Mutations in a minibinder against a Pasteurellaceae acylphosphatase

The binder covered a patch of acylphosphatase built from a glycine-rich loop, a helix bearing aromatic and positively charged side chains, a neighbouring loop, and the strand and tail that end the chain. All structures and binding effects described here came from computational prediction rather than measurement.

Target sequence: MTKQFFIYGRVQGVGFRYFTWKEAKKLGIKGFVRNRDDGSVEAIAQGSEEQLESFEQWLRLGPVTANVERVIVNAHKEISDEDFSVIRD

Starting binder, 94 residues: EEESEEELEREMERLLAEMFERYDDEVVEEFIDLAIDVMEEMEDFDFEDEEEREEKAEEKAKELIKQFSKHYDIDPEEFMRLLRLMLKEDALLQ

Modelled complex:
């Protein structure tokens, strides 16, 4: 199962991608996280339904350094990533 | 085990919050990106024991701080403390 997440709020410049990377590794999720030009964060995550539900719940709370205001969730095509990566730029 | 991970994460979050107040966001974010590179490199090594892993982690941490300090006016002890926390937590996730 693969989902796309768009995370809005004060979510860039606060370490959000790092904490997302840690949580994805803890859950066993594959994919990536990146900053978008509009100030939001995008994550593509592949895992079991249970893994993705836990991931979404975490994303809606975020780390203490961030303020997550909204998360948009979409279905996404399967990815070939073997791990979870933080994308620069 | 879980308590240890929670304690490390809480300490890391506290330290990061202080660093984001003290330094430009760009500086802290760049450091974190470089620290992730170190953690990913560590995952590629096949260590014989925990002592070997800790020695390699300390070596990479010192080099990162040395290089980063050439580019930014930082407190190397504070950044080293953060990096040691990150590497310790990453080892627990392995």
């Amino acid at each position: 199962m693969t989902k796309q997440f768009f995370i809005y709020g004060r979510v860039q410049g606060v370490g959000f991608r790092y904490f997302t990377w840690k949580e994805a590794k803890k859950l066993g999720i594959k994919g990536f996280v990146r900053n978008r030009d509009d100030g939001s964060v995008e994550a593509i995550a592949q895992g079991s339904e249970e893994q993705l539900e836990s991931f979404e719940q975490w994303l809606r709370l975020g780390p203490v350094t961030a303020n997550v205001e909204r998360v948009i969730v979409n279905a996404h095509k399967e990815i070939s990533d073997e791990d979870f990566s933080v994308i620069r730029d | 085990e879980e308590e240890s991970e929670e304690e490390l994460e809480r300490e890391m979050e506290r330290l990061l919050a202080e660093m984001f107040e003290r330094y430009d966001d760009e500086v802290v974010e760049e450091f974190i990106d470089l620290a992730i590179d170190v953690m990913e490199e560590m995952e590629d090594f096949d260590f014989e024991d925990e002592e070997e892993r800790e020695e390699k982690a300390e070596e990479k941490a010192k080099e990162l701080i040395k290089q980063f300090s050439k580019h930014y006016d930082i407190d190397p002890e504070e950044f080293m403390r953060l990096l040691r926390l990150m590497l310790k937590e990453d080892a627990l996730l392995q």

The glycine-rich loop included the target's Gly13, Val14 and Gly15, and the helix displayed Arg17, Tyr18, Phe19, Trp21, Lys22, Lys25 and Lys26. The neighbouring loop supplied Pro63, Val64 and Thr65, and the final stretch Asp83, Phe84, Val86 and Arg88. The binder met this surface with helices 1, 2 and 4. Each variant was made from, and compared with, the best design so far, called the template. Mutations always refer to the binder.

1. Ile32→Val was paired with Asp90→Asn. Ile32, in helix 2, had rested against the target's Tyr18, while Asp90, in helix 4, had formed a salt bridge with target Lys25. The prediction was a worse binder. Val32 still met Tyr18, but Asn90 only grazed target Trp21. A smaller hydrophobic side chain or the missing bridge may have been responsible, and new bridges from binder Glu9 to target Lys22 and Lys26 did not compensate.

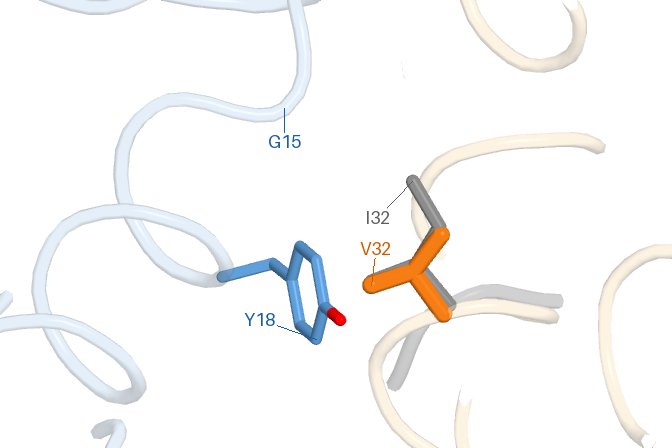
Ile32→Val near target Gly15 and Tyr18, with the old side chain in gray, the new one in orange and target residues in blue. The close-ups each come from a single predicted structure, whose polar contacts are dashed; the description keeps to bonds found in a majority of the models.

2. Leu34→Gln and Met39→Phe both altered helix 2, where Leu34 had made no lasting target contact and Met39 had leaned on the target's Trp21. Judged against the template, the variant's predicted hold was looser. Phe39 stayed against Trp21, and Gln34 brushed target Arg88. Some contacts even appeared elsewhere, so the interface offered no clear explanation.

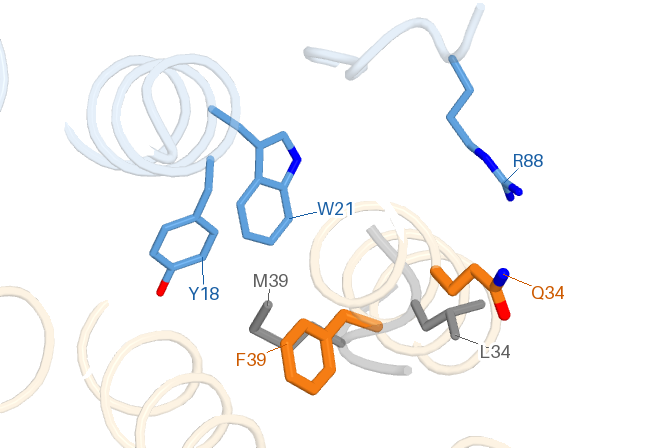
Met39→Phe and Leu34→Gln with target Tyr18, Trp21 and Arg88.

3. Met39→Ile changed that neighbour of the target's Trp21 alone. Our model estimated that binding was essentially unchanged. Ile39 kept the contact, suggesting that a branched hydrophobic side chain could cover the indole ring about as well as flexible methionine.

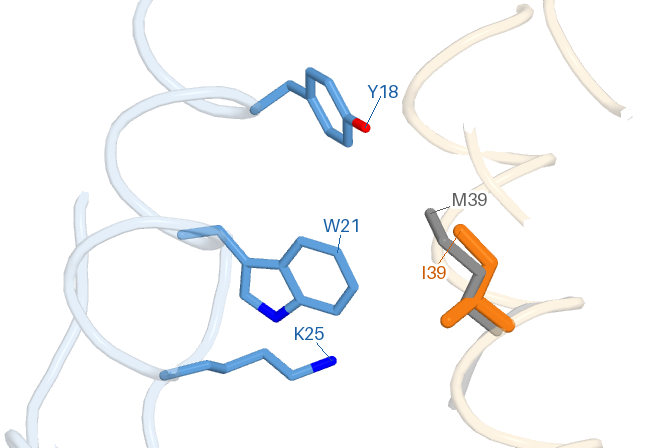
Met39→Ile with target Tyr18, Trp21 and Lys25.

4. Met86→Ile and Glu89→Asp came together in helix 4. Met86 had touched the target's Tyr18, and Glu89 had paired with target Lys22. The modelled interaction lost a great deal of strength. Both contacts survived, leaving the size of the loss unexplained, although each replacement had less reach and suited a helix less well.

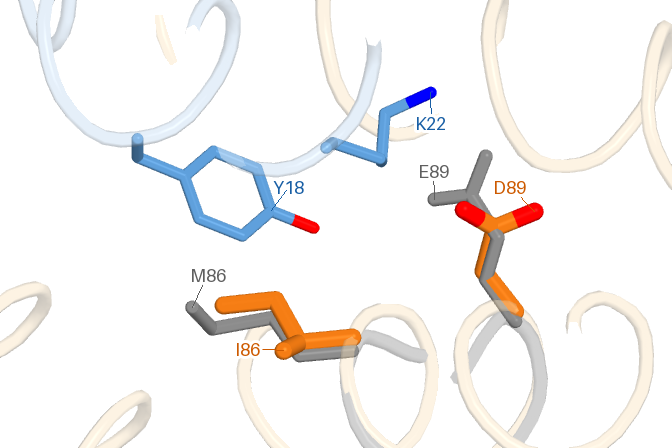
Glu89→Asp and Met86→Ile with target Tyr18 and Lys22.

5. Met39→Leu returned to the position beside the target's Trp21. When assessed, the binder was predicted to perform like the template, which was retained. Leu39 also lay against the ring, so the position apparently accepted several aliphatic shapes.

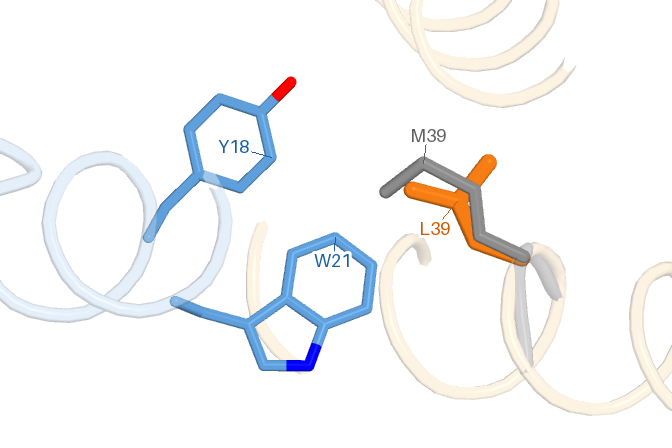
Met39→Leu with target Tyr18 and Trp21.

6. Asp25→Thr accompanied Ile36→Glu in helix 2. Asp25 had sat against the target's Gly13, and Ile36 had nestled among target Tyr18, Trp21 and Val86. The result was a far worse predicted binder, with no reliable placement on the target. Burying a carboxylate among hydrophobic groups would be costly, which made Glu36 a plausible cause, but Thr25 could also have contributed.

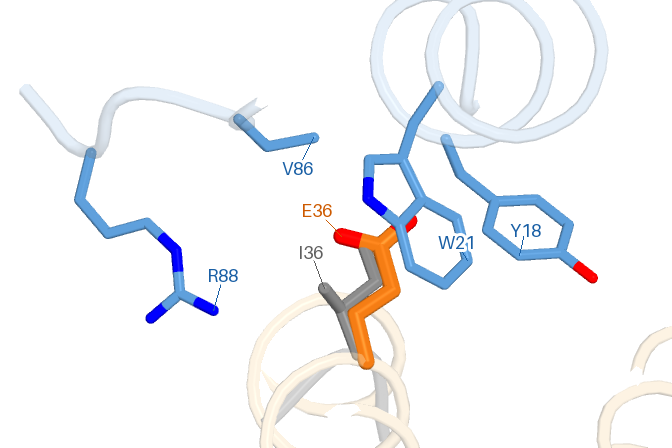
Ile36→Glu, laid onto the template's pose, with target Tyr18, Trp21, Val86 and Arg88.

7. Asp33→Tyr replaced a helix 2 residue that had formed a salt bridge with the target's Arg17 and had met target Arg88 through close contact and a backbone hydrogen bond. The computed hold was far looser than the template's, and the binder could not be placed with confidence. A bulky, neutral ring probably fitted poorly where a small acid had sat between arginines.

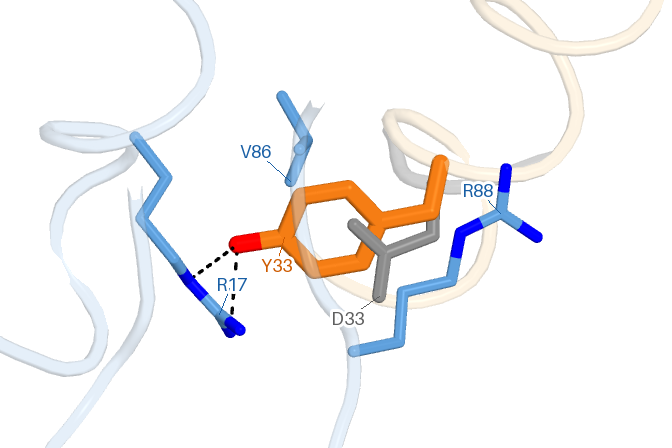
Asp33→Tyr with target Arg17, Val86 and Arg88.

8. Leu16→Tyr was combined with Leu34→Trp. Leu16, in helix 1, had pressed against the target's Phe19, whereas Leu34 had stayed clear of the interface. Our model estimated that the pair greatly diminished binding. Tyr16 still touched Phe19 and Trp34 found no steady partner, but binder Asp33 lost its bridge to target Arg17. Either larger ring might have disturbed how the helices sat.

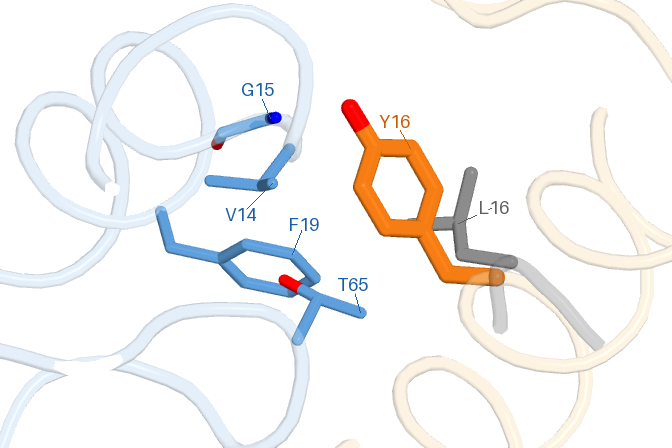
Leu16→Tyr with target Val14, Gly15, Phe19 and Thr65.

9. Asp33→Val put a small hydrophobic side chain in place of the acid that engaged the target's Arg17 and Arg88. The predicted interaction was much weaker than the template's. Val33 still touched Arg88, but the salt bridge and hydrogen bond were gone. Bulk therefore could not explain both this result and the tyrosine one, and the site seemed to need aspartate's polar chemistry.

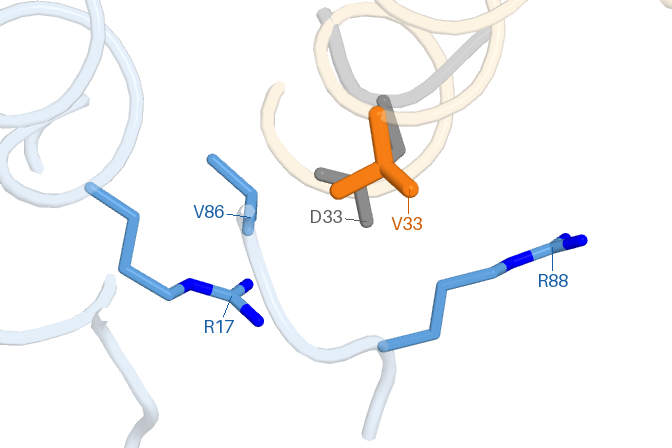
Asp33→Val with target Arg17, Val86 and Arg88.

10. Glu40→Ala and Glu43→Asp shortened side chains in helix 2. Glu40 had skimmed the target's Trp21 and Phe84, and Glu43 had bridged to target Lys25. The variant underperformed the template in the prediction. Ala40 lost touch with the target, while Asp43 kept the bridge. Reduced coverage of Trp21 or a less comfortable reach to the lysine could have accounted for this.

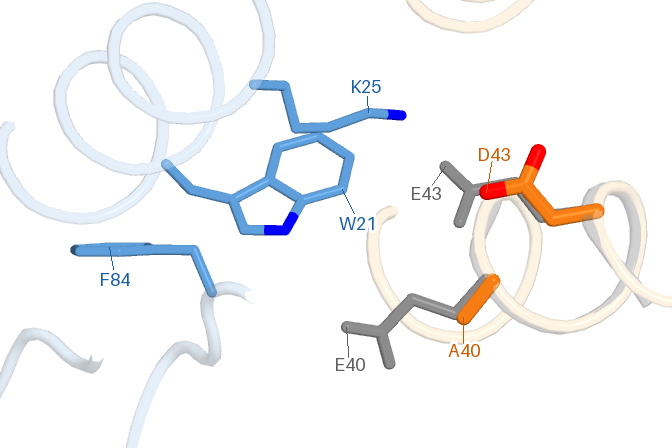
Glu43→Asp and Glu40→Ala with target Trp21, Lys25 and Phe84.

11. Asp33→Glu and Met86→Arg changed, respectively, the partner of the target's Arg17 and Arg88 and a neighbour of target Tyr18. Together they gave a far worse predicted binder, with no trustworthy bound arrangement. Glutamate preserved the charge but may have been too long, while arginine brought positive charge toward an already basic surface. The two effects could not be separated.

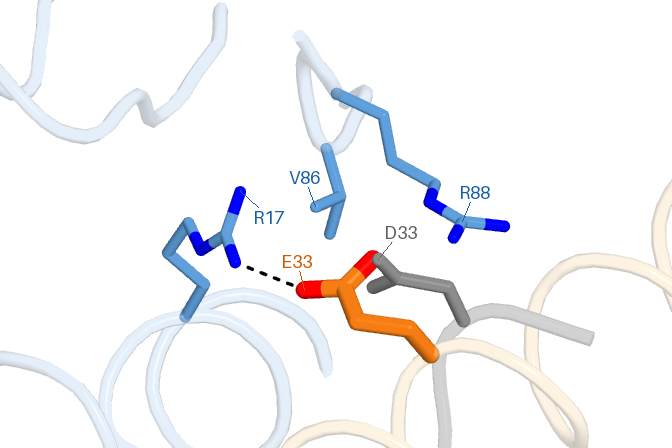
Asp33→Glu with target Arg17, Val86 and Arg88.

12. Ala17→Val, in helix 1, came with Leu93→Ile, in helix 4. Ala17 had only just reached the target's Thr65, and Leu93 had lightly touched target Lys22 and Lys26. The modelled hold was firmer, and this variant became the template. Val17 grazed target Val64 and Thr65, while Ile93 settled against Lys25 and Lys26, probably along their hydrocarbon stems. Binder Glu5 also gained a bridge to Lys26, and Glu9 to Lys22 and Lys26. Closer packing at either position may have helped.

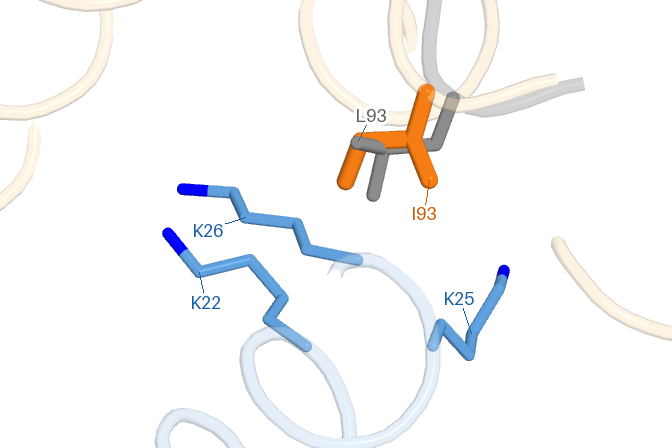
Leu93→Ile with target Lys22, Lys25 and Lys26.

13. Asp25→Thr was tried with Ile93→Gln. Asp25 had contacted the target's Gly13, and Ile93 had covered target Lys25 and Lys26. Our model estimated a steep fall in binding. Thr25 scarcely reached Gly13, and Gln93 traded its packing for a hydrogen bond to the backbone of target Lys22. Binder Glu5, Glu9 and Glu89 all lost bridges to Lys26. Ile93 may have been steadying that lysine, though Thr25 had now appeared in two much weaker predictions.

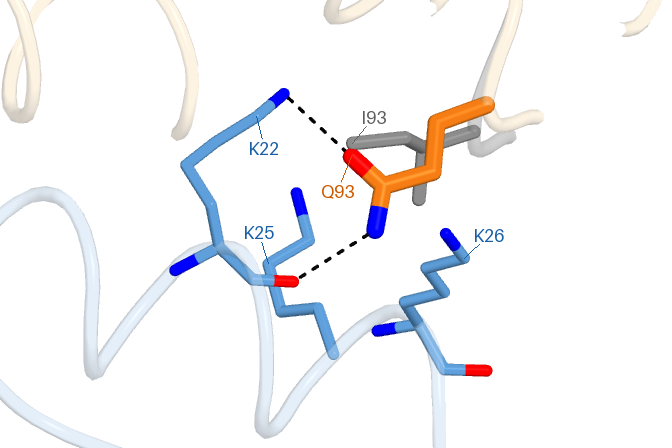
Ile93→Gln with target Lys22, Lys25 and Lys26.

14. Asp90→His replaced the helix 4 acid that had paired with the target's Lys25. The computed interaction gained strength, and the mutation was carried forward. His90 lay against target Trp21 and Lys25, and the variant came out ahead even though binder Glu43 now sat near the like-charged target Asp83. Ring packing apparently outweighed the salt bridge. Asparagine in variant 1 had given up the same bridge with little packing in return.

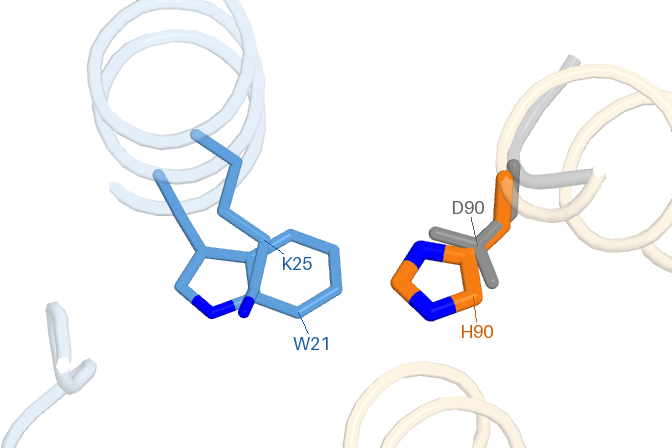
Asp90→His with target Trp21 and Lys25.

15. Glu9→Pro was joined by Glu29→Phe. Glu9, in helix 1, had bridged to the target's Lys22 and Lys26. Glu29, in helix 2, had hydrogen-bonded to the backbone of target Gly13, Val14 and Gly15 and paired with Arg17. The binder was predicted to fall far short of the template, and its position became uncertain. Backbone NH groups in such loops can cradle an anion, a role phenylalanine cannot fill. Proline may also have disrupted helix 1.

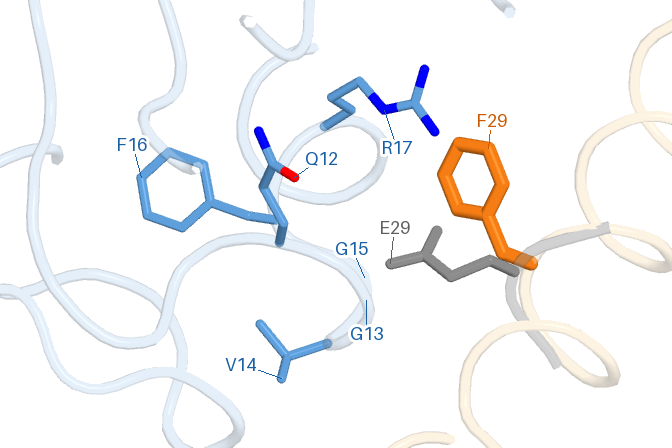
Glu29→Phe with target Gln12, Gly13, Val14, Gly15, Phe16 and Arg17.

16. Glu13→Gln, in helix 1, was paired with Ile32→Leu. Glu13 had rested on the target's Phe19 and Val64, and Ile32 on target Tyr18. The prediction was a better binder, which became the template. Gln13 kept its contacts, added target Pro63 and hydrogen-bonded to the Val64 backbone, while Leu32 remained against Tyr18. Binder Glu29 lost its bridge to target Arg17, and binder Met39 a contact with Tyr18. A neutral amide able to donate a hydrogen bond plausibly suited this nonpolar spot, although leucine may have shared the credit.

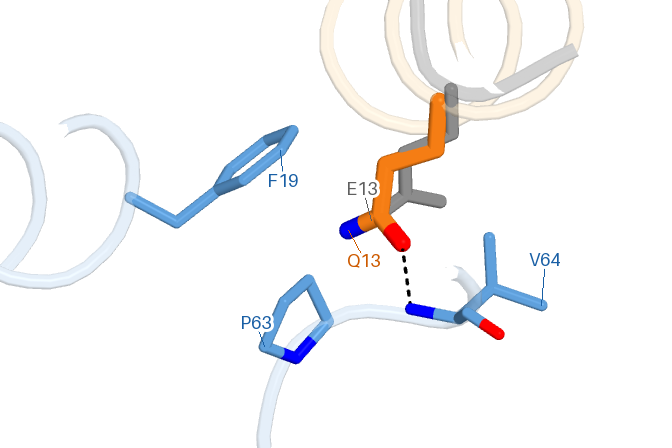
Glu13→Gln with target Phe19, Pro63 and Val64.

17. Leu16→Ala and Glu29→Asp shortened the residues that met, respectively, the target's Phe19 and its glycine-rich loop. Against the template, the expected hold was looser. Ala16 hardly reached Phe19. Asp29 bridged to target Arg17, but of its backbone hydrogen bonds kept only the one to Gly15, and binder Gln13 lost its bond to target Val64. Both replacements were probably too short to do the original jobs fully.

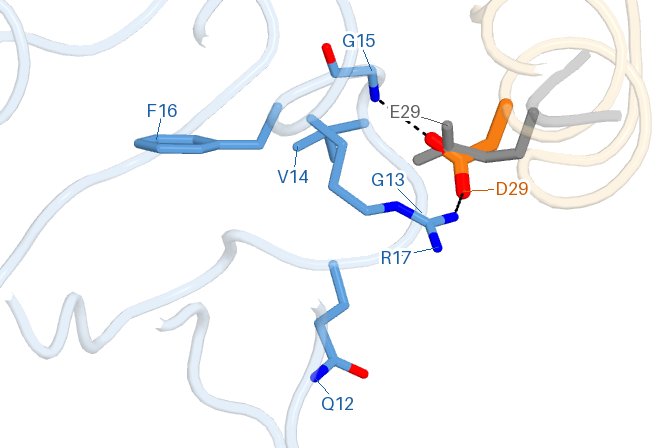
Glu29→Asp with target Gln12, Gly13, Val14, Gly15, Phe16 and Arg17.

18. Pro76→Glu changed a helix 4 residue with no persistent target contact. Our model estimated no real change in binding, and the template was kept. Glu76 likewise stayed off the interface, which probably explained its lack of effect.

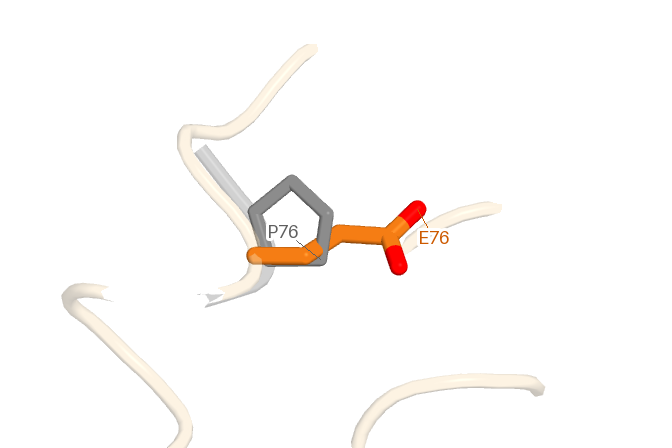
Pro76→Glu, with no target residue close enough to be drawn.

The best design overall was variant 16, carrying Glu13→Gln, Ala17→Val, Ile32→Leu, Asp90→His and Leu93→Ile. It was predicted to bind far better than the starting design, with a confidently modelled interface.

Final binder: EEESEEELEREMQRLLVEMFERYDDEVVEEFLDLAIDVMEEMEDFDFEDEEEREEKAEEKAKELIKQFSKHYDIDPEEFMRLLRLMLKEHALIQ

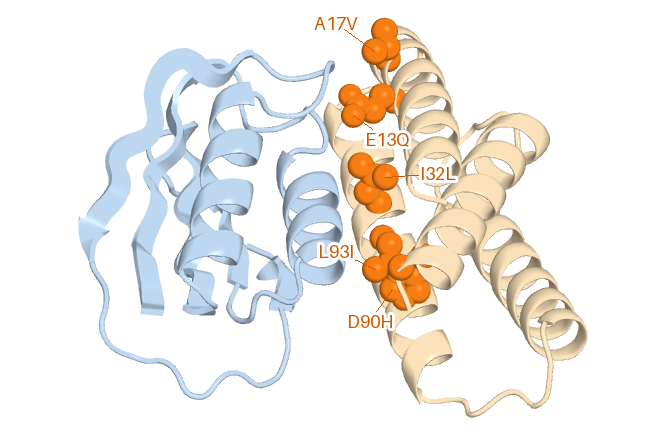
The whole final complex, with the target in pale blue, the binder in pale orange and side chains that differ from the start as orange spheres.

For this target, the predictions favored precisely placed acids around a hydrophobic centre. Binder Glu29 reached the backbone of the glycine-rich loop, while Asp33 and Asp37 engaged target Arg88. Asp33 had the most direct support, since both single replacements sharply weakened predicted binding. In the centre, binder Leu16 covered target Phe19, Phe20 lay over the glycine-rich loop, and Met12, Leu32, Ile36 and Met86 surrounded target Tyr18. Beside target Trp21, position 39 accepted methionine, isoleucine or leucine, and position 90 preferred histidine to aspartate. At the edges, the favored design used neutral Gln13 by the target's Val64, and hydrophobic Ile93 with glutamates 9, 43 and 89 along the target's lysines.

The predictions argued against a nonpolar or aromatic residue at binder position 33. With less certainty, because these mutations came in pairs, they also disfavored charge at 36 or 86, shortened interface glutamates, threonine at 25, proline at 9, phenylalanine at 29, glutamine at 93, and a much larger or smaller side chain at 16.